# An antibody Fv against a CDGSH iron-sulfur domain

A lysine projected from a loop of the target, a putative CDGSH iron sulfur domain-containing protein from Deuterostomia, into the heavy-chain loops of an antibody Fv. All structures and binding effects described here came from computation, and none was measured.

Target sequence: MKICGSGKVNHKIDKHEAKVVTKIDIEDLGDVTAFCRCWQSAKFPLCDGTHNKHNKDCGDNVGPLLMNRRTDTS

Starting Fv: VH: EVQLVESGGGLVQPGGSLRLSCAASGFTSSFNFSHWVRQAPGKGLEWVASIFLYRGETSYADSVKGRFTISADTSKNTAYLQMNSLRAEDTAVYYCARSDLILISDFVIDFIHYWGQGTLVTVSS VL: DIQMTQSPSSLSASVGDRVTITCRASQSIDNRLAWYQQKPGKAPKLLIYSASNLQSGVPSRFSGSRSGTDFTLTISSLQPEDFATYYCQQSYSGTWTFGQGTKVEIK

Modelled complex:
């Protein structure tokens, strides 16, 4: 699909919504996870690696948001 | 502890309907996938359907598309498989399954880790 | 759909043998392949995820590897509890597929 340079960021996620807002309870997160910032993940809002294909196809440098739970040191 | 318990299997005539249920416990997050995988007598495993519990996004094997519907009620921690227009070739043990999610490098993969014990569906005159 | 061709369909082996099972994908699936063990009357059990990662609690005699679209499950020294049917499964596409299975029997 030709999406490079179209001017849109979100090409496919919940296009019937006026605005796509993702709400996540912190308690639902594991110790480490990755969230989509390319808007093309099949597992949205999780990152599924589609940013790698997007970058290759479009010459871009998009990566996920990585979230880590800090480990106690006691 | 993770547990998956299927129910709803039984004998049904061709063209009939059945609804399978999968009660889950020990899971703490809706960021997960529920699956149905079936196994015909003496045959191999066949993936049937999946649902991403967080968004409700579904996917189906071509063999069941249009006839089966996967759904979930997250308040009851239960997934369902509605099976309509049943055929003899749908005869199988139906397993409910759940994924683990793992971060590999900078993206998430999911893979089936947790399985129920299965419920038998027999489609016969 | 991505076809997963598993071979052999069955094999006979003795305790202590090295056993190799292969699975070939009809297209590139990266490393998005899992291996399962299933004993009669039981649900499948995950052995290997992401082509080569050993699931917790699985004995180290099991290993997985990848060469292009060819994936291999190896049991380095077969034990009595390893006689079972083994399946590969791809999770690359939105429609998942299993190999046909390999039955490992006592010689």
């Amino acid at each position: 699909m030709k999406i490079c340079g179209s001017g849109k960021v979100n090409h496919k996620i919940d296009k019937h919504e006026a605005k796509v807002v993702t709400k996540i309870d912190i308690e639902d997160l594991g110790d480490v996870t990755a969230f989509c910032r390319c808007w093309q993940s099949a597992k949205f809002p999780l990152c599924d690696g589609t940013h790698n294909k997007h970058n290759k196809d479009c010459g871009d440098n998009v990566g996920p948001l990585l979230m880590n739970r800090r480990t106690d040191t006691s | 502890e993770v547990q998956l318990v299927e129910s709803g299997g039984g004998l049904v005539q061709p063209g009939g309907s059945l609804r399978l249920s999968c009660a889950a416990s020990g899971f703490t997050s809706s960021f997960n996938f529920s699956h149905w995988v079936r196994q015909a007598p003496g045959k191999g495993l066949e993936w049937v359907a999946s649902i991403f519990l967080y968004r409700g996004e579904t996917s189906y094997a071509d063999s069941v598309k249009g006839r089966f519907t996967i759904s979930a009620d997250t308040s009851k921690n239960t997934a369902y498989l509605q099976m309509n227009s049943l055929r003899a070739e749908d005869t199988a043990v139906y397993y409910c399954a759940r994924s683990d999610l793992i971060l590999i490098s900078d993206f998430v993969i999911d893979f089936i880790h947790y399985w129920g014990q299965g419920t038998l569906v027999t489609v016969s005159s | 759909d991505i076809q997963m061709t598993q071979s052999p369909s069955s094999l006979s082996a003795s305790v202590g043998d090295r056993v190799t099972i292969t699975c070939r994908a009809s297209q590139s699936i990266d490393n998005r392949l899992a291996w399962y063990q299933q004993k009669p009357g039981k649900a499948p059990k995950l052995l290997i995820y992401s082509a080569s990662n050993l699931q917790s609690g699985v004995p180290s005699r099991f290993s997985g590897s990848r060469s292009g679209t060819d994936f291999t499950l190896t049991i380095s020294s077969l034990q009595p509890e390893d006689f079972a049917t083994y399946y590969c499964q791809q999770s690359y596409s939105g429609t998942w597929t299993f190999g046909q299975g390999t039955k490992v029997e006592i010689k």

Numbering runs sequentially along each chain. Binder residues are labelled VH or VL; all others belong to the target. The lysine was Lys43, and its loop continued through Phe44, Pro45, Leu46, Cys47, Asp48 and Gly49. Each step mutated the running best, initially the starting Fv.

## The aromatic rings of CDR-H1 and CDR-H2

Step 1 combined VH Phe33Leu and Tyr54Gly. The phenylalanine had rested against Lys43, while the tyrosine had touched Thr22 and Pro45 and hydrogen-bonded to the Lys23 backbone. Relative to the running best, the variant was predicted to bind far worse. No reliable pose emerged. Losing both rings presumably removed too much contact surface, although their effects could not be separated.

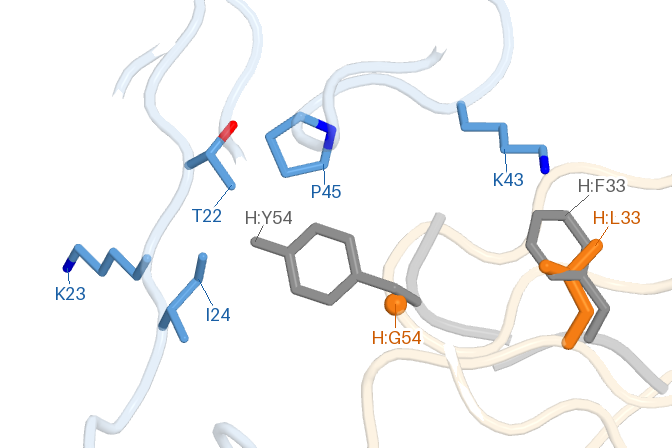
VH Phe33Leu and Tyr54Gly near Thr22, Lys23, Lys43 and Pro45, with old side chains gray, new ones orange and target residues blue. The close-ups each come from a single predicted structure, whose polar contacts are dashed; the text goes by what most predictions agree on, which may be fewer bonds.

## CDR-H3 along the target's strands and loop

Step 2 introduced VH Val108Thr, where the valine's backbone had hydrogen-bonded to Lys43 and Cys47. The predicted verdict was a severely impaired binder, and the complex could not be modelled with confidence. Threonine trades one of valine's methyl groups for a hydroxyl, which may have been costly beside a nonpolar surface.

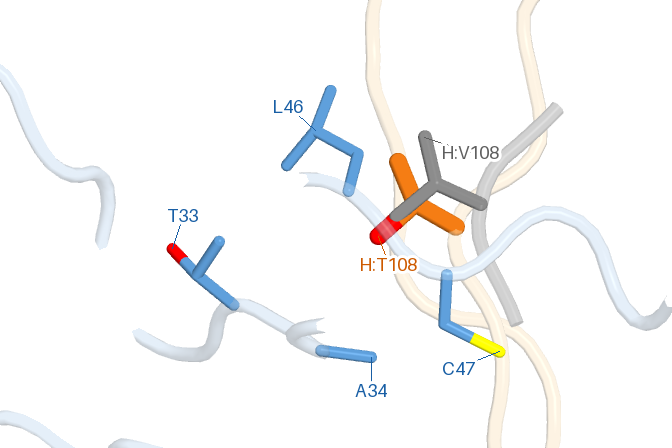
VH Val108Thr near Ala34, Leu46 and Cys47.

Step 3 paired VH Leu103Phe with Asp110Trp. The leucine had touched Val32, and the aspartate had formed a salt bridge with Lys43. This was expected to be a worse binder. The phenylalanine reached Val32, Ala34 and Leu66, and the tryptophan lay against Lys43 and Leu46. The added surface may not have repaid the loss of the salt bridge and of contacts made by VH Phe31 and Phe52.

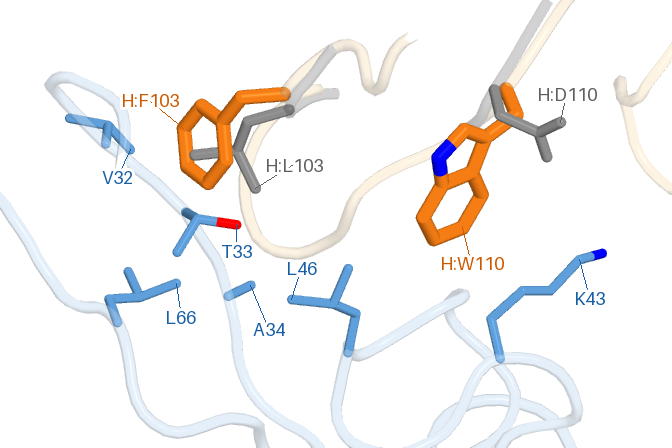
VH Leu103Phe and Asp110Trp among Val32, Ala34, Lys43, Leu46 and Leu66.

Step 4 tested VH Asp106Met. The aspartate had hydrogen-bonded to His51 and touched Pro64. With methionine, the Fv was predicted to become a much weaker binder, with no dependable pose. A short polar side chain may have suited this spot better than a long nonpolar one.

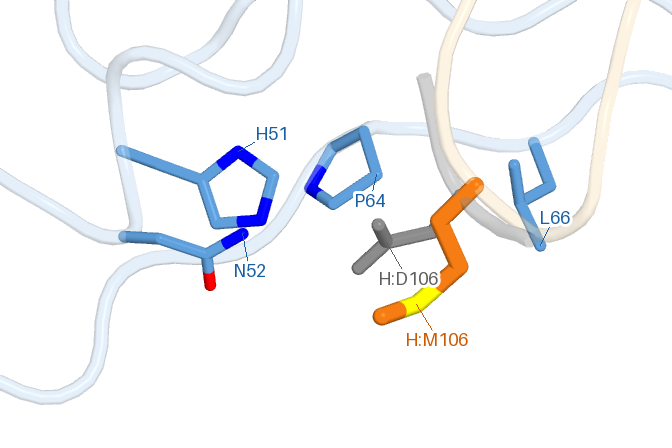
VH Asp106Met near His51, Pro64 and Leu66.

Step 5 combined VH Phe107Tyr and Ile109Gln. The phenylalanine had covered Cys47, Asp48 and Gly49, whereas the isoleucine had only grazed Lys43. Together, the mutations were predicted to improve binding, and both were carried forward. Tyrosine covered the same stretch, glutamine made no lasting contact, and VH Asp110 settled against Lys43. Neither mutation could be credited alone.

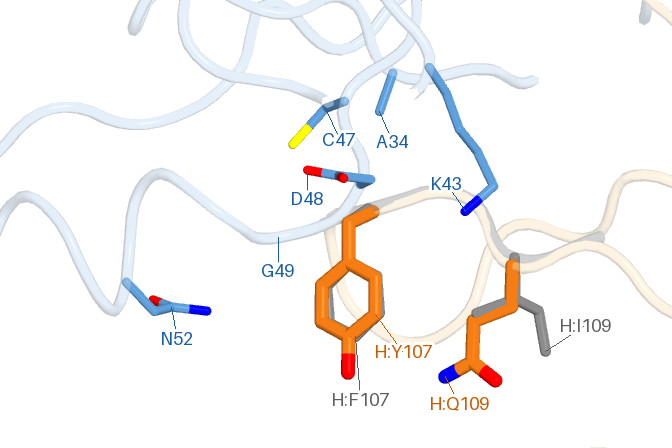
VH Phe107Tyr and Ile109Gln near Lys43, Cys47, Asp48 and Gly49.

Step 6 joined VH Thr28Asn, at a residue that brushed target Asp28, with VH Asp106Ile, at the contact with His51 and Pro64. The variant was expected to bind far worse than the running best. Asparagine found no stable partner, and isoleucine touched Pro64 and Leu66 without the hydrogen bond. As with methionine, a nonpolar residue at VH 106 was a plausible cause, though here the second mutation clouded the inference.

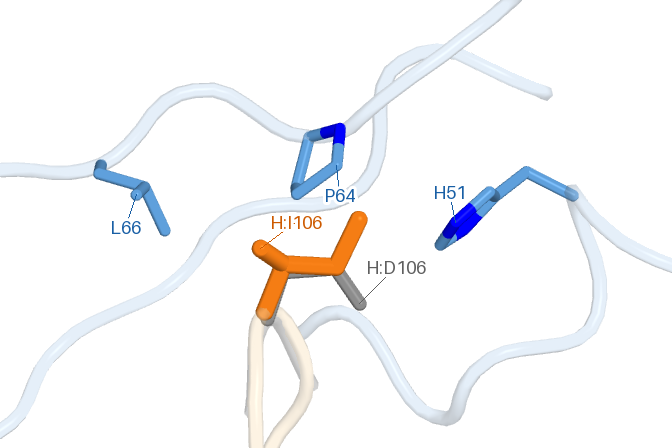
VH Asp106Ile beside His51, Pro64 and Leu66.

Step 7 made VH Val108Tyr, at a residue still hydrogen-bonded to Cys47 through the backbone. The computed verdict was an improved binder, which became the running best. Tyrosine kept that bond, fitted against Ala34 and Leu46, and hydrogen-bonded to the Ala34 backbone, apparently filling space that valine could not reach. VH Arg55 gained contact with Ile13, and VH Leu101 with Lys43. VH Asp106 lost its bond to His51, so that bond was evidently dispensable here.

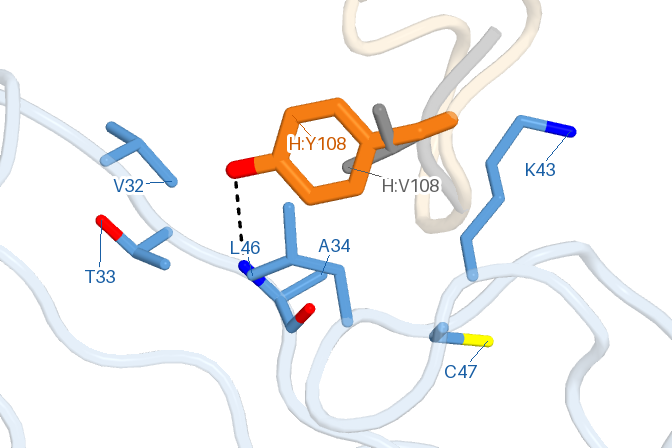
VH Val108Tyr among Ala34, Leu46 and Cys47.

## The nonpolar patch around Leu46 and its edges

Step 8 combined VH Phe31Tyr and Tyr107Leu. The first ring had nestled among Ile24, Pro45 and Leu46, and the second had spanned Cys47 to Gly49. The modelled result was a far worse binder. VH Tyr31 no longer reached Pro45, while VH Leu107 kept the same neighbours. Either a hydroxyl in a nonpolar patch or the loss of a flat ring over the loop could have been responsible.

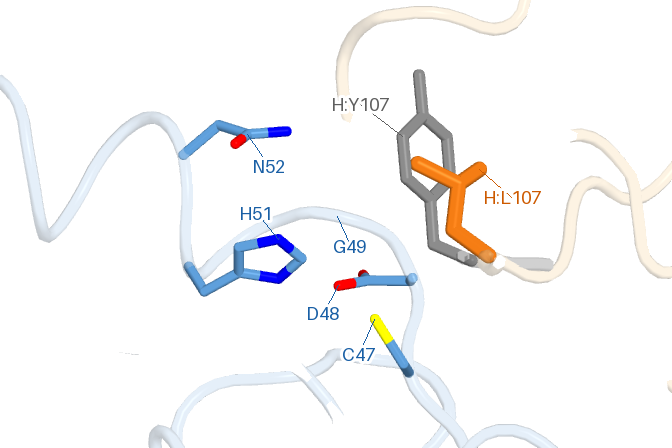
VH Tyr107Leu beside Cys47, Asp48 and Gly49.

Step 9 introduced VH Tyr108Asn, replacing the ring that lay against Ala34 and Leu46. The Fv was predicted to become a weaker binder. Asparagine hydrogen-bonded to the backbones of Ala34 and Cys47 but lost Leu46. Taken with the valine and threonine results, this suggested that nonpolar surface mattered here and that hydrogen bonds could not replace it.

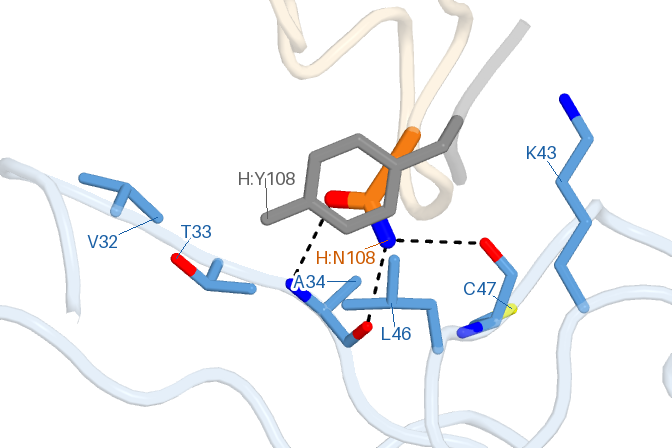
VH Tyr108Asn near Ala34, Leu46 and Cys47.

Step 10 tested VH Phe31His alone, in the patch formed by Ile24, Pro45 and Leu46. The mutation was expected to impair binding. Histidine only skimmed Ile24 and Leu46, and like tyrosine it missed Pro45. The patch seemed to prefer a wholly nonpolar ring.

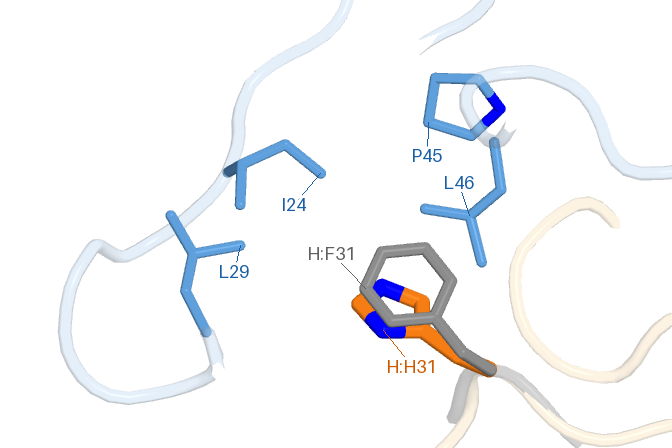
VH Phe31His facing Ile24, Pro45 and Leu46.

Step 11 paired VH Glu57Met with Tyr107Trp. The glutamate had faintly touched Lys12 and Ala42, and the tyrosine had covered Cys47 to Gly49. Against the running best, the variant was predicted to bind worse. Methionine settled on Ala42, and tryptophan extended to the helical His51 and Asn52, but contacts with Ile13, Pro45 and Pro64 disappeared elsewhere. The larger ring may have displaced the binder slightly, although methionine could also have contributed.

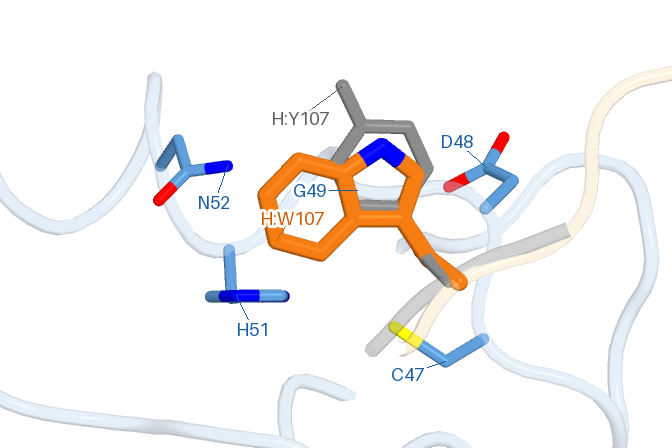
VH Tyr107Trp near Cys47, Asp48, Gly49, His51 and Asn52.

## Around Lys43 and Asp14

Step 12 made VH Leu101Asp, where leucine had leaned on Lys43. The prediction was a roughly equivalent binder, and leucine was retained. Aspartate formed a salt bridge with the lysine. Because VH Asp110 already paired with that charge, another acid may only have offset the lost nonpolar contact and the cost of shedding water.

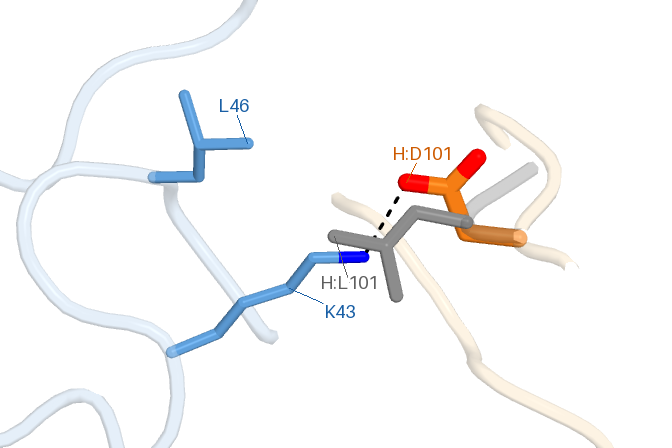
VH Leu101Asp near Lys43 and Leu46.

Step 13 reversed a charge with VH Arg55Glu. The arginine had formed a salt bridge with Asp14 and lain along Ile13 and Phe44. This was computed to be a far worse binder. The pose shifted, leaving glutamate against Thr22 and pulling VH Phe31 and Tyr54 off Pro45. Loss of the salt bridge, perhaps compounded by repulsion from Asp14, was the likely cause.

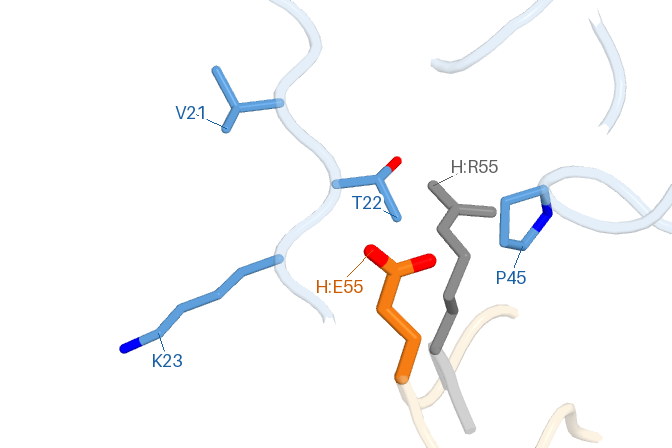
VH Arg55Glu near Thr22, Lys23 and Pro45, with the old binder laid onto the new pose.

Step 14 introduced VH Phe52Tyr, at a ring resting against Lys43. The Fv was predicted to become a tighter binder, and the mutation was kept. Tyrosine preserved the contact and added hydrogen bonds to the backbones of Lys43 and Phe44. Its hydroxyl apparently found ready partners without disturbing the ring.

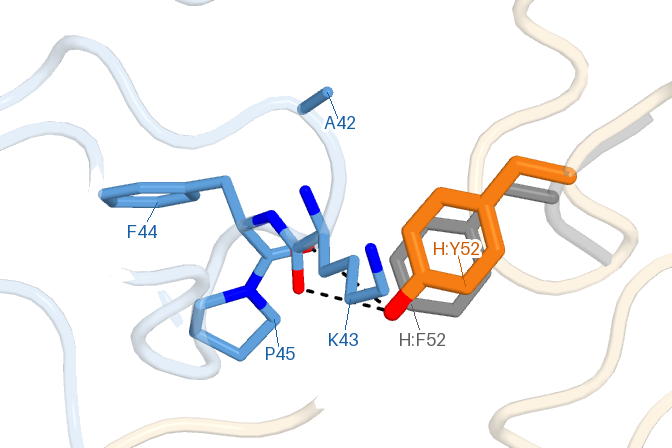
VH Phe52Tyr beside Lys43 and Phe44.

Step 15 tested VH Phe33Tyr, at another ring touching Lys43. It made little difference to predicted binding and was not adopted. The contact persisted, and VL Arg32 no longer held its like charge near the lysine, but the hydroxyl gained no hydrogen bond to the target. That probably explained the contrast with VH 52.

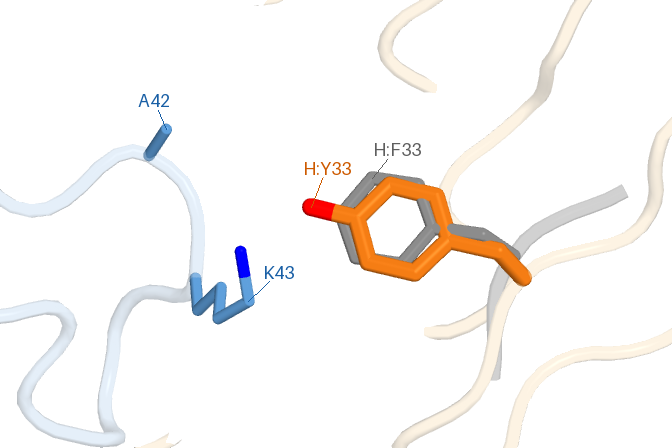
VH Phe33Tyr near Ala42 and Lys43.

## The interface as a whole

The best design, from step 14, carried VH Phe52Tyr, Phe107Tyr, Val108Tyr and Ile109Gln. It had a confidently modelled interface and was predicted to bind far better than the starting Fv.

Final Fv: VH: EVQLVESGGGLVQPGGSLRLSCAASGFTSSFNFSHWVRQAPGKGLEWVASIYLYRGETSYADSVKGRFTISADTSKNTAYLQMNSLRAEDTAVYYCARSDLILISDYYQDFIHYWGQGTLVTVSS VL: DIQMTQSPSSLSASVGDRVTITCRASQSIDNRLAWYQQKPGKAPKLLIYSASNLQSGVPSRFSGSRSGTDFTLTISSLQPEDFATYYCQQSYSGTWTFGQGTKVEIK

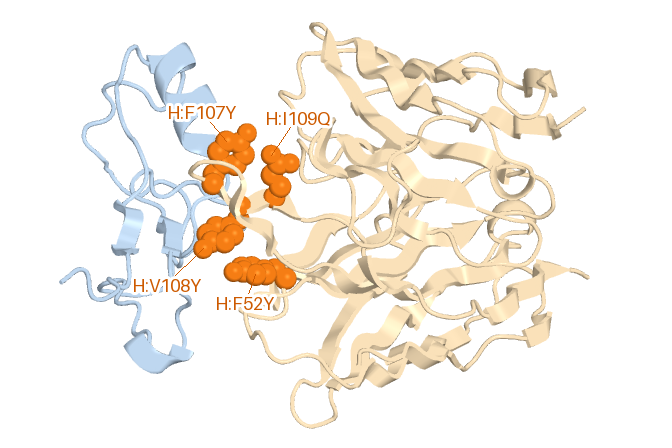
The final complex, with the target pale blue, the binder pale orange and side chains that differ from the start shown as orange spheres.

The predictions favored a binder that enclosed Lys43 with aromatic rings at VH 33 and 52 and an acid at VH 110. They favored tyrosine at VH 52 and 108, where it could both rest against the target and bond to its backbone. The Ile24, Pro45 and Leu46 patch suited phenylalanine at VH 31, and Asp14 suited arginine at VH 55. Less certainly, since the mutations came in pairs, they supported tyrosine at VH 54 and at VH 107, the latter alongside VH Gln109.

They disfavored polar rings at VH 31, small polar residues at VH 108, nonpolar replacements for VH Asp106 and charge reversal at VH 55. Extra bulk, acids or hydroxyls brought no automatic predicted gain, so the models favored additions that found a partner while leaving the main contacts in place.